Substitutions in a nanobody designed against YbgF

The target is the Tol-pal system protein YbgF from Mesorhizobium.

Target sequence: MVAALPATDDPEELYRNSYQFILSGDYGTAEQGFRDHIARFPKDAKTADAHYWLGESLLGQQKYRDAAETFLAASKDYPKAKKAPDMLLKLGVSLVGLNQRDVACATFGEIGKRYPNVSGTLKERVKQERALAAC

Starting nanobody, numbered sequentially rather than by an antibody scheme: QVQLQESGGGLVQAGGSLRLSCAASGSLGIGSILGWYRQAPGKEREQVAGILNDLITYYADSVKGRFTISRDNDTVYLQMNSLKPEDTAVYYCAARVPETPYSRESTYYWGQGTQVTVSS

Here is the predicted structure of the unmutated complex.
């Protein structure tokens, strides 16, 4: 079966369609869709989130260097986005995938410093990822 | 290939300060970590500080609060304040460069080292 993104000029429709490929685990198609969203709609309200899902698409493909680069750039460009703490968490996960444990551990620690008011759920995710990385 | 050139070492009295510089040339990916290591006589080389891009820094416990790593384009710096005789070592600039997009392996590149001597 060949999965393809429907052509659209609507950033919300493109975002939703790309997200469906995240849910189905078709990370290659999801990557294409979120790259297209970012390139065509750089000022859209969902663009910070699109960068996040691009990173997730790359991480799901085990492209750890590309994922780390994506999350790092997104963290720098969108430090106040709702997903900014999640971008740092996933940067850390990507760095673990690159066997860069020391900097991954520092990245996980940075979340609490930059985003002290994150949800309890995210705090538990950070704790879990630190434990898995043997921080 | 990455080349690293250190400068700024020297002799300083306890409590003093030094600033080390390391010029990096060559191709560095965003997943590359620049940093400083040190090796005292008769001891193993140890990590002192590292920086990913200009966003994530880390420090060995022995230098936290006294040393600051920073980066300006192709140059990484180590500001060393409140120096102690225990900080006497050869300081090496290093770059960890991932080999491929999928690789868990990194290549390490090292500078030649610069001597820091802290007298009582």
């Amino acid at each position: 079966m060949v999965a393809a993104l429907p052509a659209t000029d609507d950033p919300e429709e493109l975002y939703r369609n790309s997200y469906q490929f995240i849910l189905s685990g078709d990370y290659g198609t999801a990557e294409q869709g979120f790259r297209d969203h970012i390139a065509r709609f750089p000022k859209d309200a969902k663009t910070a989130d699109a960068h996040y899902w691009l990173g997730e698409s790359l991480l799901g493909q085990q492209k750890y260097r590309d994922a780390a680069e994506t999350f790092l750039a997104a963290s720098k460009d969108y430090p106040k986005a709702k997903k900014a703490p999640d971008m740092l968490l996933k940067l850390g996960v990507s760095l673990v995938g690159l066997n860069q444990r020391d900097v991954a551990c520092a990245t996980f620690g940075e979340i609490g410093k930059r985003y002290p008011n994150v949800s309890g759920t995210l705090k538990e995710r950070v704790k879990q990822e630190r434990a898995l990385a043997a921080c | 290939q990455v080349q690293l050139q250190e400068s700024g070492g020297g002799l300083v009295q306890a409590g003093g300060s030094l600033r080390l510089s390391c010029a990096a040339s060559g191709s560095l990916g965003i997943g590359s970590i620049l940093g400083w290591y040190r090796q005292a006589p008769g001891k193993e080389r140890e990590q002192v500080a590292g920086i990913l891009n200009d966003l994530i820094t880390y420090y060995a416990d022995s230098v936290k609060g006294r040393f600051t790593i920073s980066r300006d384009n192709d140059t990484v710096y180590l500001q060393m304040n409140s120096l102690k005789p225990e900080d006497t070592a050869v300081y090496y600039c290093a770059a960890r460069v991932p080999e491929t997009p999928y690789s868990r392996e990194s290549t390490y590149y090292w500078g030649q080292g610069t001597q820091v001597t802290v007298s009582s």

All structures and changes in binding described here are computed predictions, not measurements.

The first variant changes Pro98 to Arg and Tyr102 to Ile in the nanobody's CDR3, where the proline rests against target Arg65 and the tyrosine against target Gln62 and Lys63. Predicted affinity is much lower, and no reliable complex emerges. An arginine near Arg65 may be repelled, or the aromatic ring may be missed, but the two effects cannot be separated.

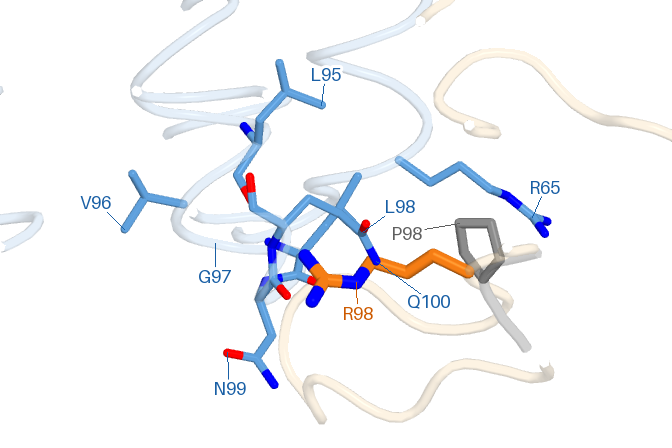
Pro98 to Arg, overlaid on the earlier pose near target Arg65, Leu98 and Gln100, with the old side chain gray, the new one orange and target residues blue. Each close-up shows one of several predicted models, with close polar atoms joined by dashes; the text counts only contacts that most of the models share.

In CDR2, Ile56 to Gln is paired with Thr57 to Ile. Ile56 lies against target Val103, Ala106, Thr107 and Glu110, while Thr57 only grazes Ala106. The pair is predicted to be severely damaging, leaving the binding mode uncertain. A polar amide probably suits this partly hydrophobic helix face poorly, although Ile57 may share the blame.

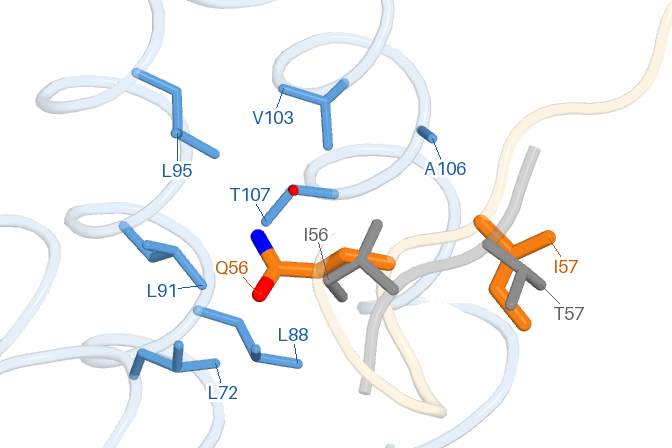
Ile56 to Gln and Thr57 to Ile, overlaid on the earlier pose near target Val103, Ala106 and Thr107.

Leu55 to Gly removes a CDR2 side chain that contacts target Leu72, Lys76 and Arg114, at a position whose backbone also hydrogen bonds to Arg114. The result is a large predicted loss, with no dependable pose. Glycine retains the backbone groups, so lost nonpolar packing or a looser loop is the likely cause.

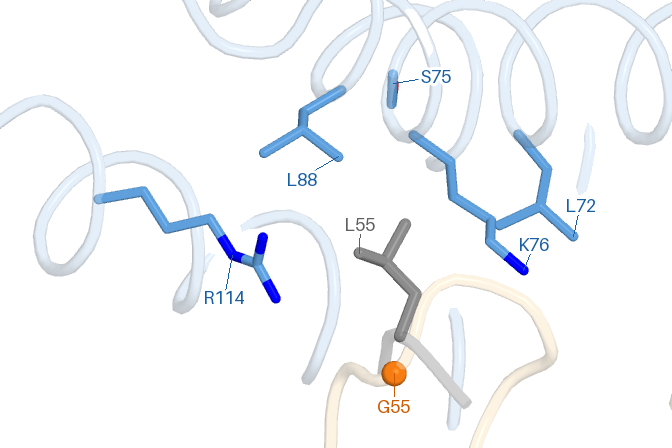
Leu55 to Gly, overlaid on the earlier pose near target Leu72, Lys76 and Arg114.

Thr100 to Ile alters a CDR3 residue that only brushes target Arg65. The predicted effect is strongly negative, and the nanobody cannot be placed with confidence. So slight a contact does not explain this; the loop may not accommodate a larger side chain without a hydroxyl.

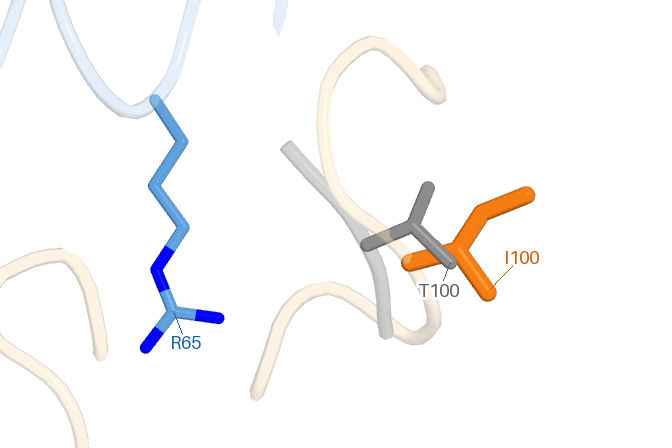
Thr100 to Ile, with target Arg65.

The next variant combines Ile30 to Arg in CDR1 with Leu55 to Asp. Ile30 sits against target Glu69 and Leu72, and Leu55 against target Leu72, Lys76 and Arg114. Predicted affinity is lower, and the pose is again unresolved. Both new charges have opposite charges nearby, but these apparently fail to compensate for losing hydrophobic cover over Leu72.

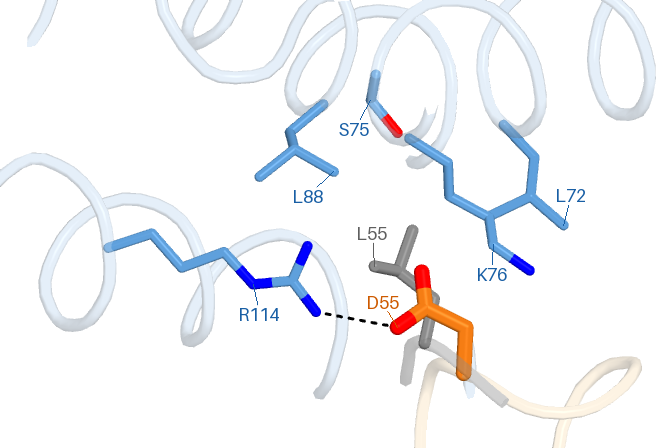
Leu55 to Asp, with target Leu72, Lys76 and Arg114.

Thr100 to Ser revisits the CDR3 residue at the fringe of target Arg65. This substitution is predicted to be beneficial, and the variant replaces the starting sequence as the working design. Serine makes equally little contact, but nanobody Arg104 now meets target Gly97. Taken with the isoleucine result, this suggests that a small, polar, unbranched residue lets the loop settle better.

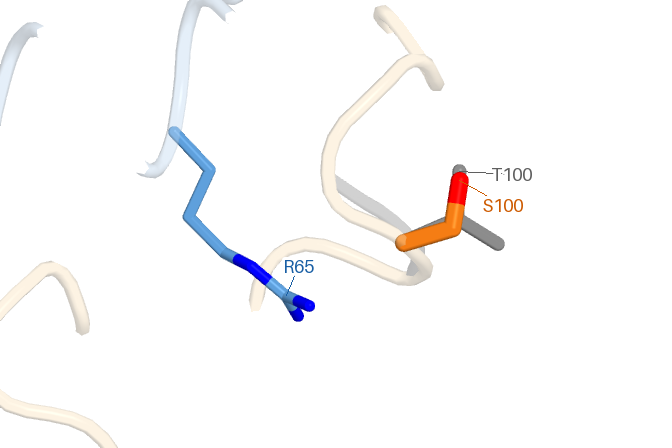
Thr100 to Ser, with target Arg65.

Leu52 to Thr changes the CDR2 residue nestled among target Leu72, Leu91, Leu95 and Val103. It is predicted to be highly deleterious, and no credible complex is obtained. Threonine is probably too short and too polar to fill this hydrophobic pocket.

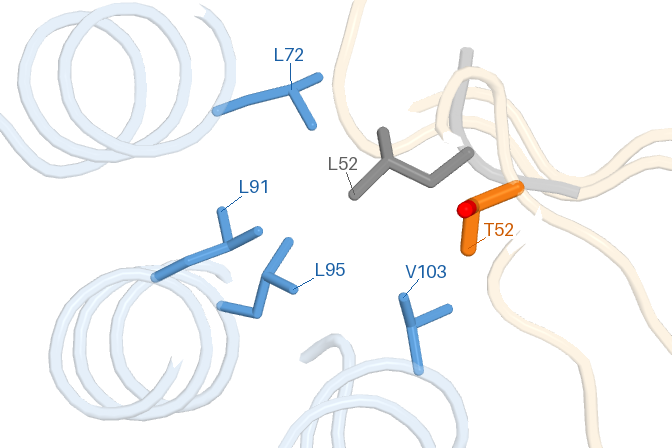
Leu52 to Thr, with target Leu72, Leu91, Leu95 and Val103.

Gly31 to Thr adds a side chain in CDR1, where glycine scarcely reaches target Glu69. Predicted affinity is higher, and Thr31 joins the working design. It packs against target Ala68 and Glu69, probably filling space that glycine leaves empty, and may also steady the loop.

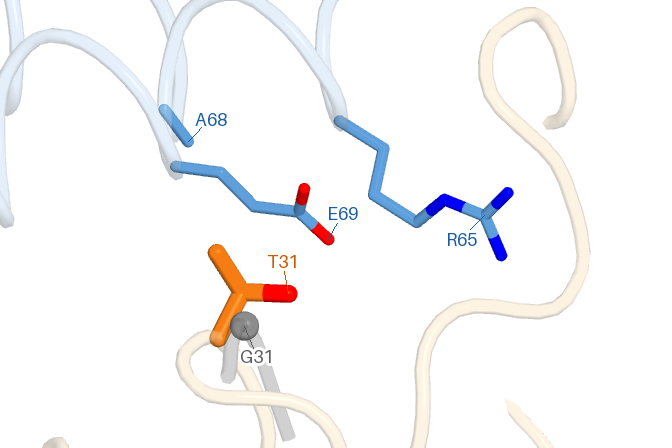
Gly31 to Thr, with target Arg65, Ala68 and Glu69.

Ser106 to Pro removes a CDR3 hydroxyl at a position that hydrogen bonds to target Gln100. The change is predicted to be neutral and is not adopted. Proline only skims target Leu98 and Gln100, while nanobody Leu52 loses contact with target Leu91 and nanobody Arg104 loses a hydrogen bond to the target's Gly97 backbone. These interactions may be minor, or offset by a stiffer loop.

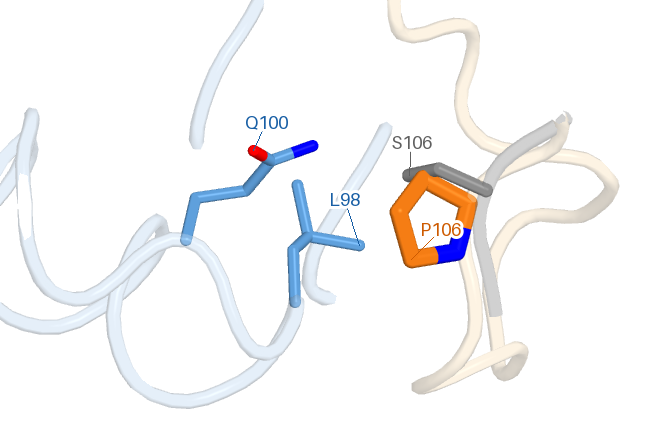
Ser106 to Pro, with target Leu98 and Gln100.

Tyr58 to Arg replaces a CDR2 residue that hydrogen bonds to target Asp102 and lies across Asp102, Val103 and Ala106. The substitution is predicted to be tolerated, without a gain, so tyrosine stays. Arginine forms a salt bridge with Asp102 but gives up the other two residues, and nanobody Leu55 separates from target Lys76. Charge pairing appears to balance the lost packing.

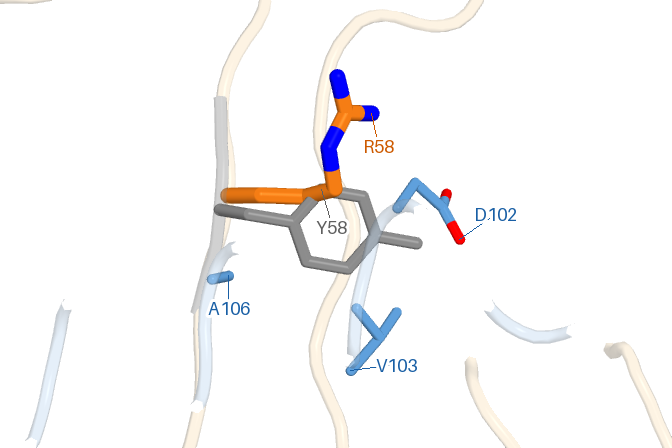
Tyr58 to Arg, with target Asp102, Val103 and Ala106.

With Leu52 to Ser, a smaller residue enters the pocket lined by target Leu72, Leu91, Leu95 and Val103. A large predicted loss follows, with no trustworthy pose. Like threonine, serine would be expected to leave a cavity and put a hydroxyl in nonpolar surroundings.

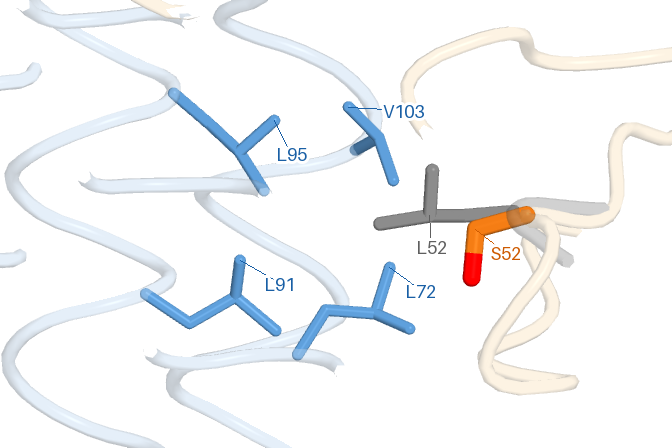
Leu52 to Ser, overlaid on the earlier pose near target Leu72, Leu91, Leu95 and Val103.

Another CDR3 variant combines Pro98 to His with Ser106 to Pro. Pro98 contacts target Arg65 and Leu98, and Ser106 hydrogen bonds to target Gln100. The pair is predicted to be advantageous, and both substitutions enter the working design. His98 packs against target Arg65, Leu98 and Gln100, hydrogen bonds to Arg65 through its own backbone, and also bonds to the backbone of Leu98. Pro106 has little contact, while the backbone of nanobody Arg104 gains a hydrogen bond to target Asn99. Since Pro106 alone is predicted to be neutral, histidine probably supplies the gain, although the two may cooperate.

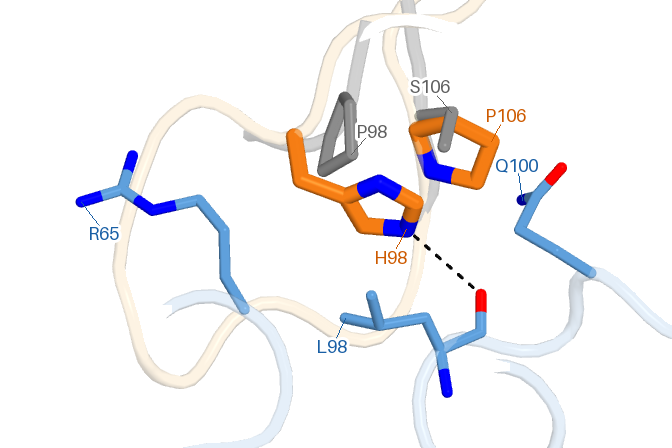
Pro98 to His and Ser106 to Pro, with target Arg65, Leu98 and Gln100.

Ile56 to Thr is then tested with His98 to Gly. The isoleucine covers target Val103, Ala106, Thr107 and Glu110, and the histidine engages target Arg65, Leu98 and Gln100. Predicted affinity is far lower, and the model settles on no clear pose. Both CDR2 and CDR3 lose side-chain bulk at well-packed positions, so either substitution could be responsible.

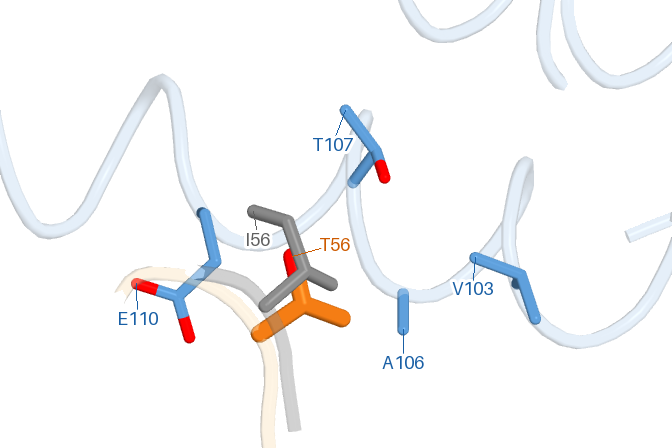
Ile56 to Thr, with target Val103, Ala106, Thr107 and Glu110.

Tyr102 to His exchanges the CDR3 ring that leans on target Lys63. Predicted affinity is essentially unchanged, and the working design keeps tyrosine. Histidine preserves the contact, although nanobody Tyr58 no longer reaches target Ala106. A smaller ring seems sufficient here.

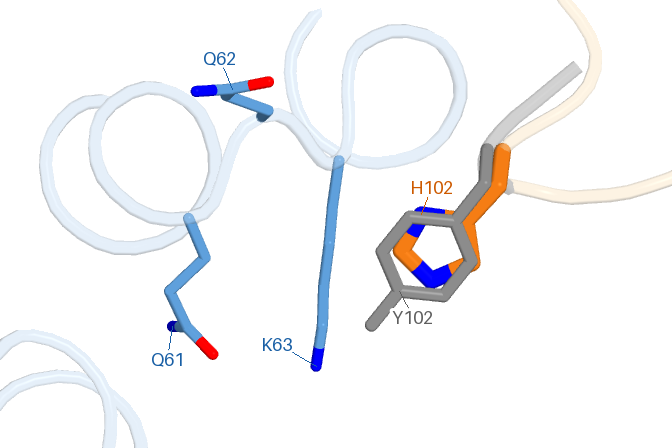
Tyr102 to His, with target Gln61, Gln62 and Lys63.

Leu52 to Tyr places an aromatic residue where leucine now contacts target Leu91, Leu95 and Val103. The predicted effect is strongly negative. Tyrosine keeps these contacts and adds target Leu72, but nanobody Thr31 loses target Ala68 and nanobody Ile56 loses target Val103. The ring may be too large, pushing neighboring residues off the surface. With the threonine and serine results, this points to a pocket selective for both size and nonpolar character.

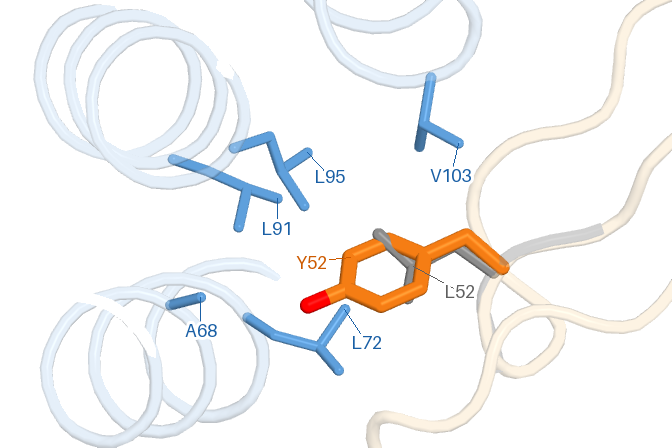
Leu52 to Tyr, with target Ala68, Leu72, Leu91, Leu95 and Val103.

Ile30 to Ser shortens the CDR1 side chain resting on target Glu69 and Leu72. It is predicted to be neutral and is not carried forward. Serine hardly contacts either residue, which suggests that this packing contributes little and that Asp55 may account for the earlier loss in the variant containing Arg30.

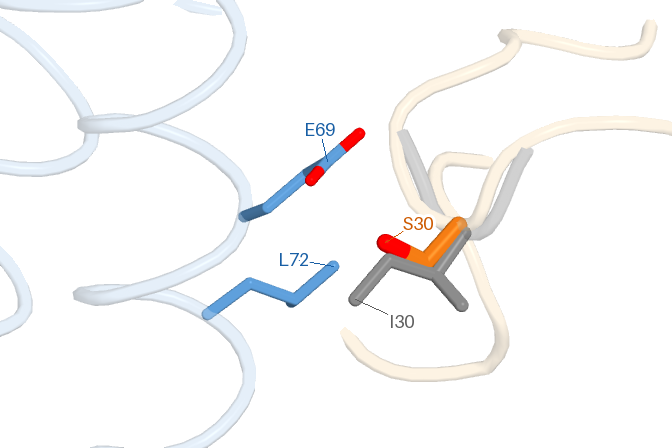
Ile30 to Ser, with target Glu69 and Leu72.

Thr31 to Asp in CDR1 is combined with Glu99 to Ser in CDR3. Thr31 contacts target Ala68 and Glu69, and the Glu99 backbone hydrogen bonds to target Arg65. The combination is predicted to be deleterious. Asp31 forms a salt bridge with Arg65 but leaves Ala68 and sits near the like charge of Glu69. Ser99 lacks the backbone bond, and nanobody Pro101 and Arg104 lose their contacts with target Arg65 and Tyr64, respectively. Repulsion, weaker CDR3 contact or both may outweigh the salt bridge.

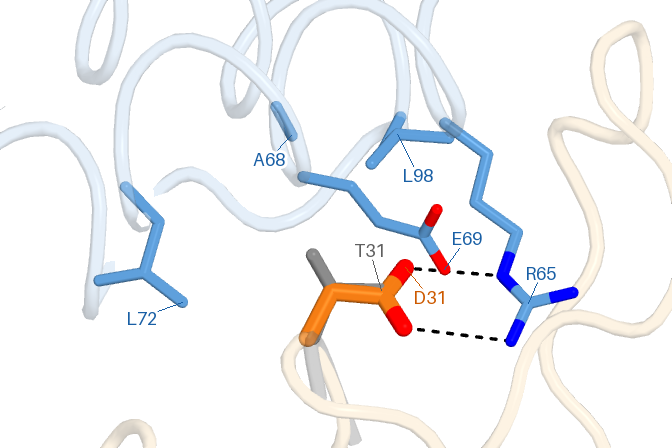
Thr31 to Asp, with target Arg65, Ala68 and Glu69.

The best design overall carries Gly31 to Thr, Pro98 to His, Thr100 to Ser and Ser106 to Pro. Its predicted affinity is much higher than that of the starting nanobody, and its interface is modelled with confidence.

Final sequence: QVQLQESGGGLVQAGGSLRLSCAASGSLGITSILGWYRQAPGKEREQVAGILNDLITYYADSVKGRFTISRDNDTVYLQMNSLKPEDTAVYYCAARVHESPYSREPTYYWGQGTQVTVSS

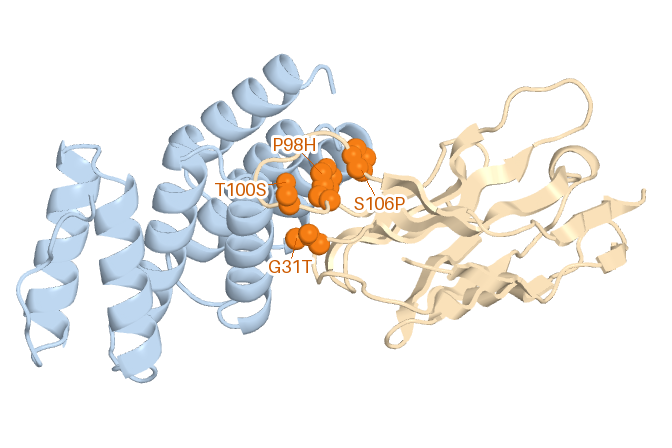
The final complex, with the target pale blue, the nanobody pale orange and side chains that differ from the start as orange spheres.

Against this target, the predictions favor a hydrophobic CDR2 core: Leu52 against target Leu91, Leu95 and Val103, Leu55 against target Leu72 and Arg114, and probably Ile56 along the target helix from Val103 to Glu110, although it is changed only in pairs. Around this core they favor a small, uncharged side chain at nanobody position 31, a ring that can hydrogen bond at 98 and serine at 100. Salt bridges from nanobody Asp54 to target Lys76 and from nanobody Arg96 to target Asp102 appear in both the starting and final models but are untested. Nanobody positions 30, 58, 102 and 106 tolerate some variation. The predictions disfavor small polar residues or tyrosine at 52, glycine at 55 and isoleucine at 100, and no variant that introduces a charge yields a predicted gain, even when a salt bridge forms.